Mutating a nanobody against a SinR family protein

The target was a SinR family protein from the Patescibacteria group: MNTYLVSYDLRKPGKDYAPLHAFLKKYSAYAKPLESLWFVKSPLTAEGVRNEIMTQIDSNDRLFVVNVTKAGAAWTGVDNANSNWIKANM

The starting binder was a nanobody: EVQLVESGGGLVQPGGSLRLSCAASGSISSNYAMAWYRQAPGKGRELVAGISNLGFTDYADSVKGRFTISRDNAKNTLYLQMNSLRPEDTAVYYCAFLIGGGNGEDPKEYWGQGTLVTVSS

Modelled complex:
């Protein structure tokens, strides 16, 4: 199954985005290395993952979903748990 | 330990139908994603259809409108209904389950042994 990078801009000041975070945690396989950047594993296509997440954001929000399976990556300032997950699952 | 067993493959004429099953045995939590993949001779493995942990389905463009993925959670069984079969659907079909992997834990992927589907006149 593929690993997807999920990145978003939540554009509505004062809106509670806890439901979006709760939704993303329902993926059985995820990491959250940054405030607005997640990795998830899914059997869906990138379009399918985007469509699924779109149900939890509004029309002002921005969302990117990128297939990063077996891609090269580098990072700094990320906690060990998320770093280890990314090393094992990307 | 989870074991996956596919069944329902066989020889069928173009335009025909088959229903594949994938039975999972062992202890499984309720939070898993599932998919069907296929591999034609000399080609890479490709996604056919998937069901997310949240119940959303997705299909490869080549099978949309012809194939339907479904599941029976009570039996831990995944199905693929294949209609209007074409010679290019000839492949070994594999089921896969993705279990666990949140909160910094590694997910586990389980794969079946495959079932052969041949579409030929």
């Amino acid at each position: 199954m593929n690993t997807y990078l999920v990145s978003y801009d939540l554009r509505k000041p004062g809106k509670d985005y806890a439901p979006l975070h709760a939704f993303l945690k329902k993926y059985s396989a995820y990491a959250k290395p940054l405030e607005s950047l997640w990795f998830v594993k899914s059997p869906l296509t990138a379009e399918g993952v985007r469509n699924e997440i779109m149900t939890q954001i509004d029309s002002n929000d921005r969302l990117f979903v990128v297939n990063v399976t077996k891609a090269g990556a580098a990072w700094t300032g990320v906690d060990n748990a998320n770093s280890n997950w990314i090393k094992a699952n990307m | 330990e989870v074991q996956l067993v596919e069944s329902g493959g066989g020889l069928v004429q173009p335009g025909g139908s088959l229903r594949l099953s994938c039975a999972a045995s062992g202890s499984i939590s309720s939070n898993y994603a599932m998919a069907w993949y296929r591999q034609a001779p000399g080609k890479g493995r490709e996604l056919v259809a998937g069901i997310s942990n949240l119940g959303f389905t997705d299909y490869a463009d080549s099978v949309k409108g012809r194939f339907t993925i479904s599941r029976d959670n009570a039996k831990n069984t995944l199905y693929l209904q294949m209609n209007s079969l074409r010679p290019e659907d000839t492949a070994v079909y594999y089921c896969a389950f993705l279990i666990g992997g949140g909160n910094g834990e590694d997910p586990k992927e389980y794969w079946g042994q495959g079932t052969l589907v041949t579409v030929s006149s």

The site combined target helix residues (Phe23, Lys26, Glu52, Thr55, Trp85, Asn89), strand residues (Tyr30, Lys41) and loop residues (Met1, Tyr27, Ser28, Pro43 to Thr45). Numbering is sequential along each chain, not by an antibody scheme. All structures and binding effects here are computed estimates awaiting experimental confirmation. Each design was built on, and compared with, the current lead, initially the starting nanobody.

The first design made A33S in CDR1, where alanine rested against target Pro43. Interaction with the target was predicted to be essentially unaffected. Serine kept that contact, and its hydroxyl apparently found no partner.

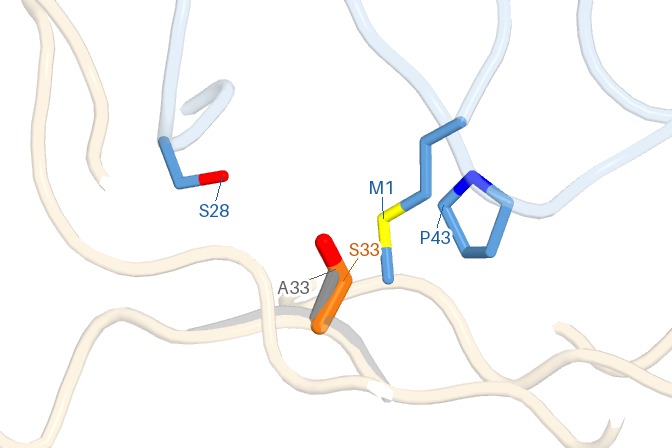
A33S, with the old side chain gray, the new one orange, and target Met1, Ser28 and Pro43 blue. These views use one predicted model apiece and draw its polar contacts as dashes; a bond that most other predictions lack is treated as absent in the text.

L54S replaced a CDR2 leucine that lay against target Phe23, Lys26 and Glu52. By prediction, this binder might well bind just as before. Serine touched only Phe23, and binder Glu109 lost its salt bridge to target Lys41, suggesting that leucine's bulk was dispensable.

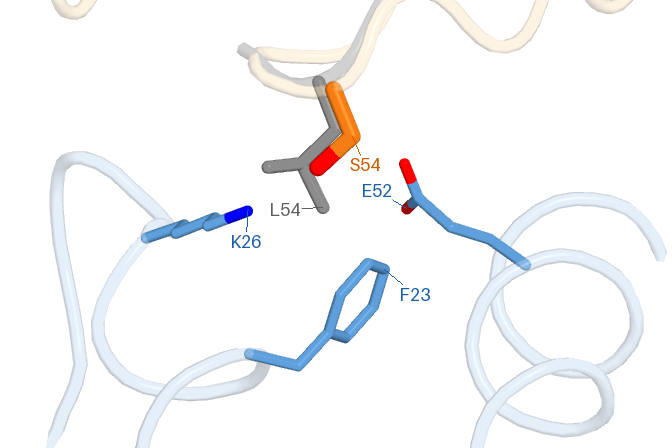
L54S beside target Phe23, Lys26 and Glu52.

D58Q and E109D came together. In CDR2, Asp58 touched target Leu44 and hydrogen-bonded to Thr45; in CDR3, Glu109 bonded to the target's Met1 backbone and paired with Lys41. The computed expectation was that binding stayed about the same. Both replacements preserved those interactions, which probably explains the tie, although binder Tyr37 and Leu47 also gained contacts.

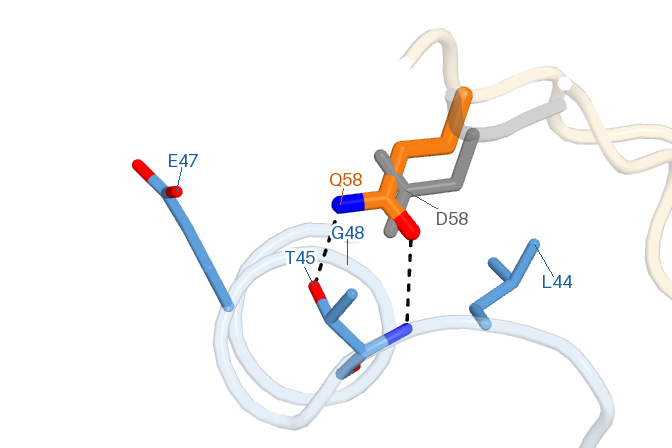
D58Q beside target Leu44, Thr45, Glu47 and Gly48.

L54N put an amide in place of the leucine that met target Phe23, Lys26 and Glu52. Against the current lead, it won on predicted affinity by a wide margin and was carried forward. Asn54 still touched Phe23 and Lys26 and added a hydrogen bond to the Phe23 backbone, while binder Asn53 and Phe56 gained contacts nearby. Asparagine plausibly reached a backbone group that leucine could not bond and serine was too short to engage.

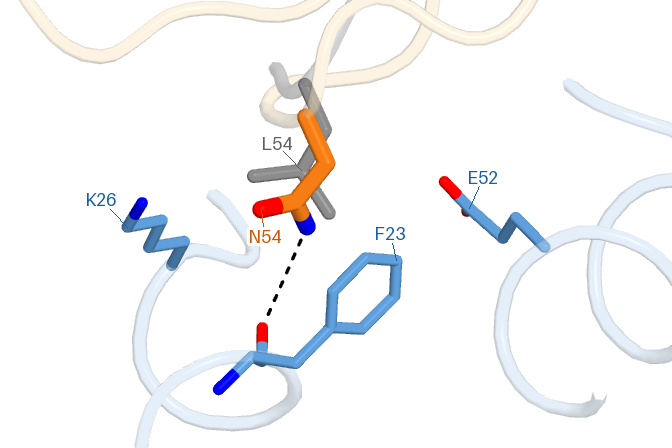
L54N beside target Phe23, Lys26 and Glu52.

D106G removed a CDR3 side chain that, in this lead, only grazed target Ala88 and Asn89. The binder was expected to be about as able to bind. Glycine made no lasting contact, and binder Asn31 lost its bond to the target's Lys26 backbone. The aspartate seemed to contribute little.

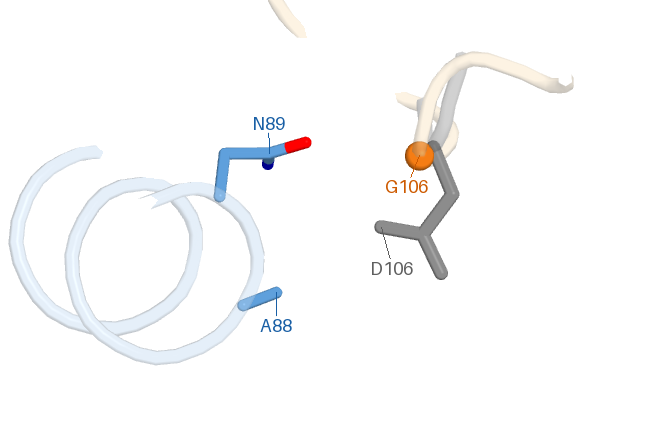
D106G near target Ala88 and Asn89.

S52N and D58N altered two CDR2 residues flanking target Leu44: Ser52 hydrogen-bonded to target Glu52, and Asp58 to target Thr45. Modelling suggested that the pair severely hindered recognition. No reliable binding pose emerged, so contacts could not explain the loss. The earlier tolerance of glutamine at 58 casts suspicion on position 52, but neither mutation was isolated.

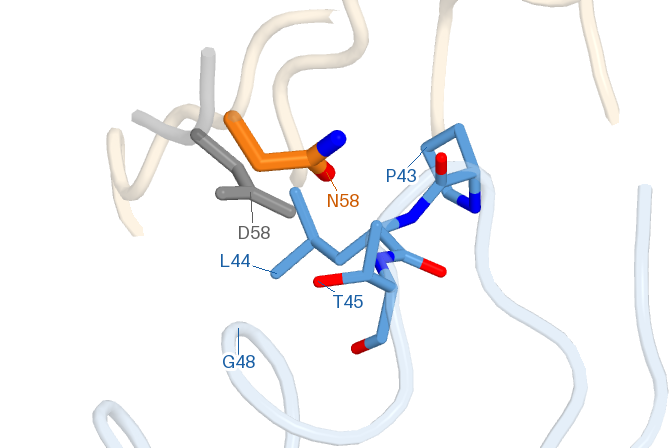
D58N beside target Pro43, Leu44, Thr45 and Gly48.

L98V shortened a CDR3 leucine that touched target Met1, Ser28 and Lys41 and bonded to Ser28 through its backbone. Under this variant, interaction was predicted to be disfavoured. Valine retained only Met1, and binder Ala35 left target Pro43. The shorter, beta-branched side chain probably could not span this patch, and new hydrogen bonds elsewhere did not compensate.

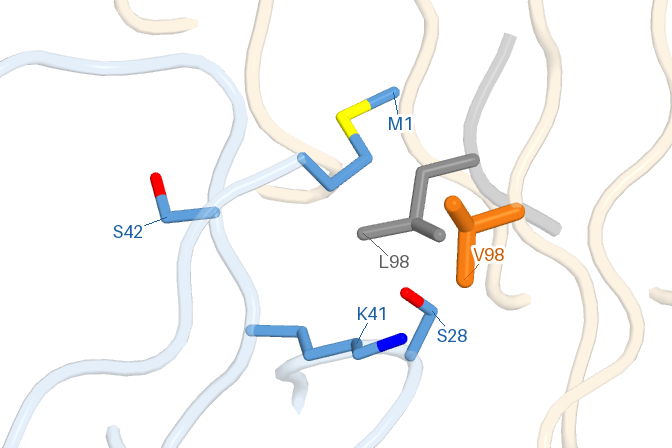
L98V beside target Met1, Ser28 and Lys41.

S52W and N53V changed neighbours in CDR2. Ser52 bonded to target Glu52, while Asn53 lay along target Tyr27 and bonded to Lys26 and Ser28. As modelled, this binder might well bind far less avidly. It could not be placed with confidence. Tryptophan's bulk, valine's lack of a polar side chain, or both could have been responsible.

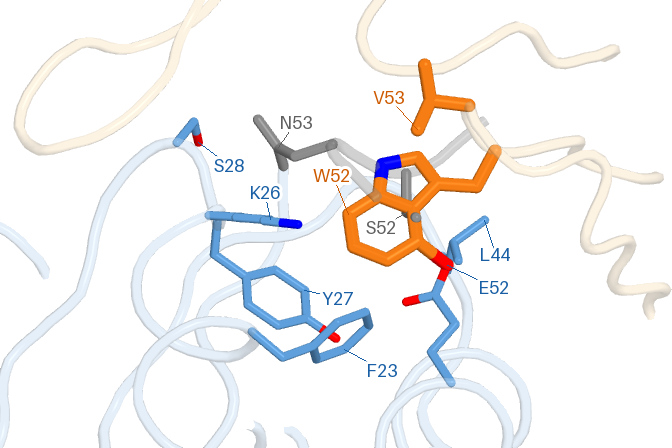
S52W and N53V near target Lys26, Tyr27, Ser28, Leu44 and Glu52.

F56Y added a hydroxyl to the CDR2 ring lying against target Phe23, Glu52 and Thr55. The prediction was that it weakened binding. Tyrosine kept those contacts and bonded to Thr55, but binder Ala35 lost target Pro43 and binder Asn53 lost its bond to target Lys26. Accommodating the hydroxyl may have shifted the binder: a new hydrogen bond need not be a net gain.

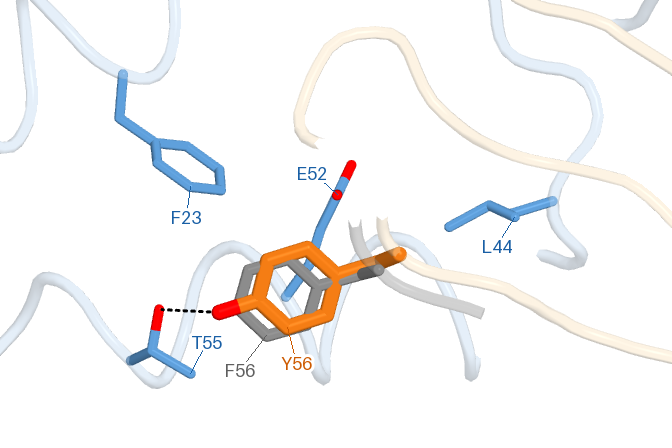
F56Y beside target Phe23, Glu52 and Thr55.

L98F and G101S both fell in CDR3, where Leu98 met target Met1, Ser28 and Lys41, and Gly101 only brushed Ser28. The pair beat the current lead on predicted affinity, and both were kept. Phe98 lay against Met1 and Pro43 and retained the backbone bond to Ser28, while Ser101 stayed peripheral. Binder Pro107 gained target Met1 and Ser28, though binder Asn53 loosened there. Aromatic rings stack well on proline, an attractive explanation, but this design did not separate the two mutations.

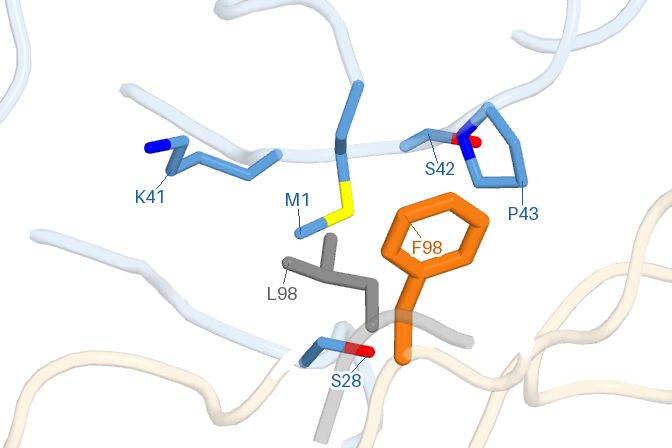
L98F beside target Met1, Ser28, Lys41 and Pro43.

F98N exchanged that ring on target Met1 and Pro43 for a small amide. The binder was expected to be less able to bind. Asn98 kept Met1 and the backbone bond to Ser28 but lost Pro43, supporting the inference that this patch suited a large nonpolar side chain.

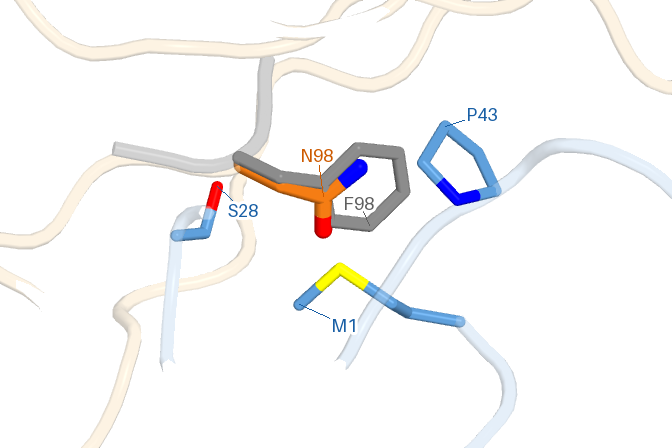
F98N beside target Met1, Ser28 and Pro43.

D106G was then made in the altered CDR3, with Asp106 still skimming target Ala88 and Asn89. Modelling suggested that it enhanced recognition, and it joined the lead. Glycine itself made only glancing contacts, but the backbone of binder Gly104 now bonded to target Tyr30 and Trp85, and framework Tyr37 to the target's Met1 backbone. Glycine's flexibility probably let the loop settle differently. Since the same mutation had been neutral before, its benefit seemed to depend on Phe98, Ser101 or both.

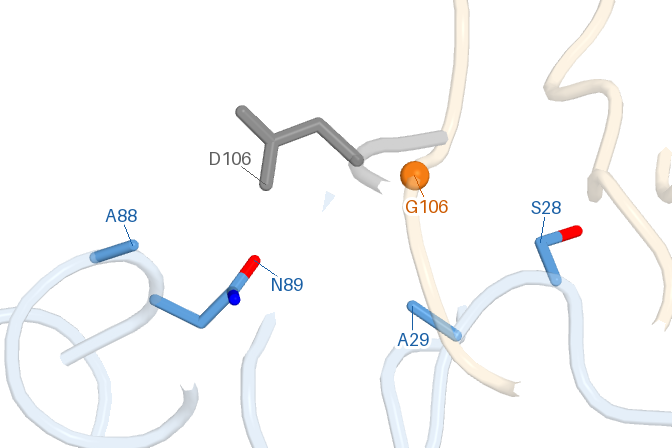
D106G near target Ser28, Ala29, Ala88 and Asn89.

A35M enlarged a CDR1 alanine against target Pro43, while I99A trimmed a CDR3 residue that scarcely reached target Ser28. Interaction was predicted to be strongly disfavoured. Both new residues kept similar contacts, but binder Tyr37 lost its bond to target Met1, and binder Leu47 and Asp58 came off target Leu44. Methionine may have wedged the surfaces apart, or isoleucine may have supported the loop.

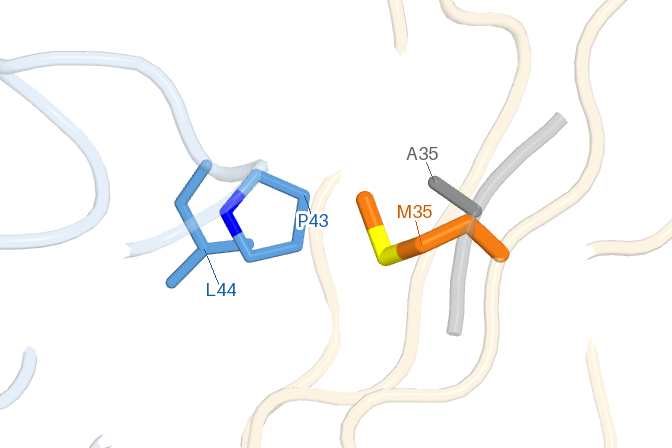
A35M beside target Pro43 and Leu44.

M34R and F98L changed a CDR1 methionine hardly touching target Pro43 and the ring on target Met1 and Pro43. By prediction, this binder might well bind much less avidly. Leu98 traded Pro43 for Ser28 and Lys41, Arg34 remained marginal, and binder Tyr37 and Gly104 lost their bonds, although binder Gly102 formed others. Position 34 usually points into a nanobody's core, so a buried charge may have compounded the loss of the ring.

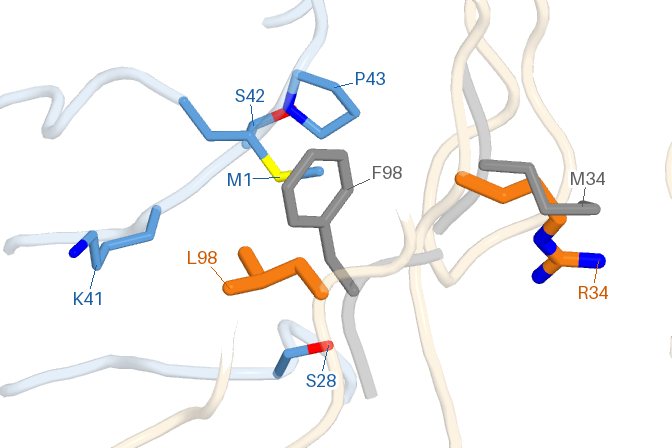
F98L and M34R near target Met1, Ser28, Lys41 and Pro43.

S52T and D58M replaced the CDR2 residues bonded to target Glu52 and Thr45, respectively. The expectation was that they greatly weakened binding. No dependable pose was found. Methionine cannot reproduce aspartate's hydrogen bonds, and threonine's extra methyl might have crowded position 52, but their shares remained unknown.

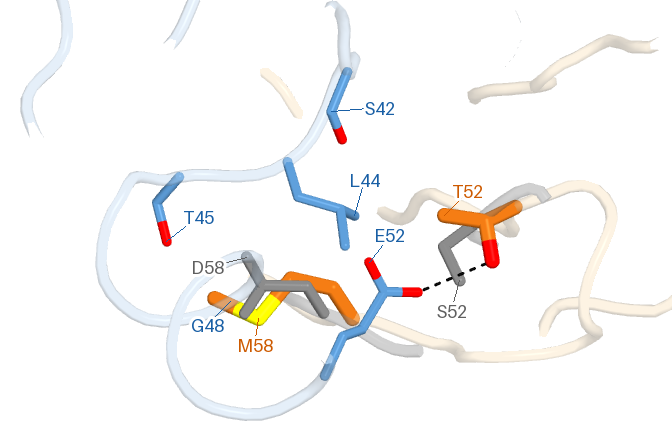
D58M and S52T near target Leu44, Thr45, Gly48 and Glu52.

G50M and N53R enlarged two CDR2 residues: Gly50, just reaching target Leu44, and Asn53, bonded to target Lys26 and Ser28. Against the current lead, the variant lost heavily on predicted affinity. Its placement was too uncertain to read contacts from, though either long side chain could have obstructed a close approach.

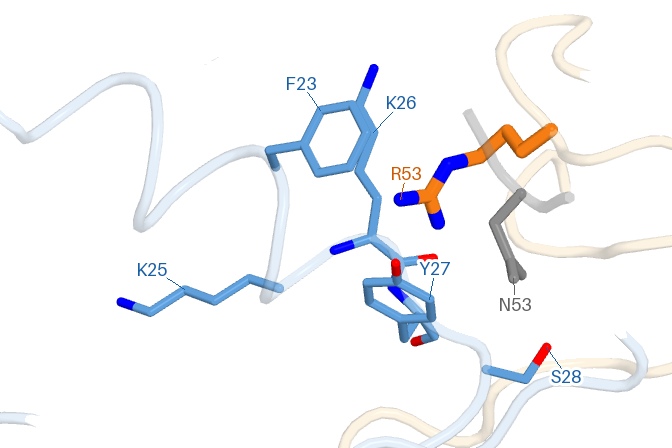
N53R laid onto the earlier design's pose, near target Phe23, Lys26, Tyr27 and Ser28.

S52D alone replaced the serine that touched target Leu44 and bonded to target Glu52. The binder was expected to be far less able to bind. Aspartate kept Leu44 but set a negative charge beside Glu52, and binder Ala35 and Tyr37 lost their contacts. Repulsion in place of a hydrogen bond was the likely cause.

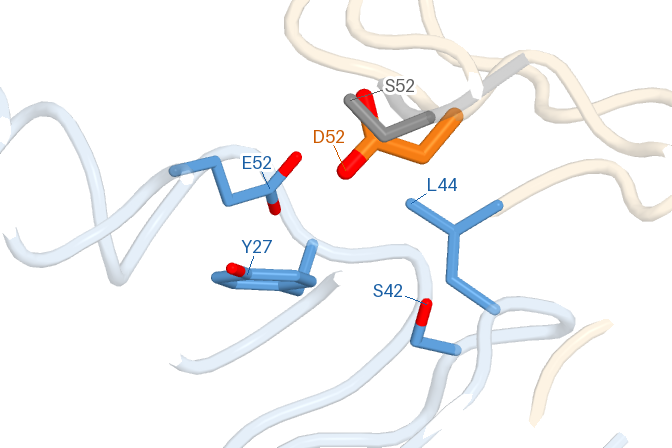
S52D beside target Tyr27, Leu44 and Glu52.

The best design carried L54N, L98F, G101S and D106G, and was predicted to bind far better than the start, with a confidently modelled interface: EVQLVESGGGLVQPGGSLRLSCAASGSISSNYAMAWYRQAPGKGRELVAGISNNGFTDYADSVKGRFTISRDNAKNTLYLQMNSLRPEDTAVYYCAFFIGSGNGEGPKEYWGQGTLVTVSS

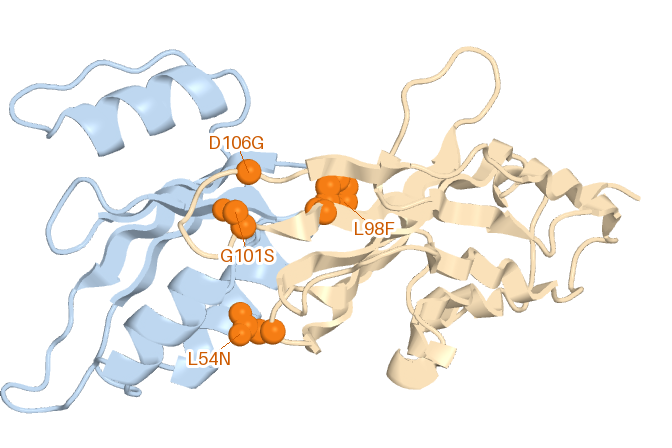
The final complex, with the target pale blue, the binder pale orange and side chains that differ from the start as orange spheres.

For this target, the predictions favoured a closely fitted, largely polar CDR2: Ser52 bonding to target Glu52, Asn53 to Lys26 and Ser28, Asn54 to the Phe23 backbone, and aspartate or glutamine at 58 to Thr45, with phenylalanine preferred over tyrosine at 56. In CDR3 they favoured a large nonpolar ring at 98 against target Met1 and Pro43 and, alongside Phe98 and Ser101, a flexible glycine at 106. They argued against a negative charge at binder position 52 and small side chains at 98. Less certainly, because those mutations came in pairs, they also discouraged added bulk at 35, 50 and 52, replacement of Asn53, and a charge at 34.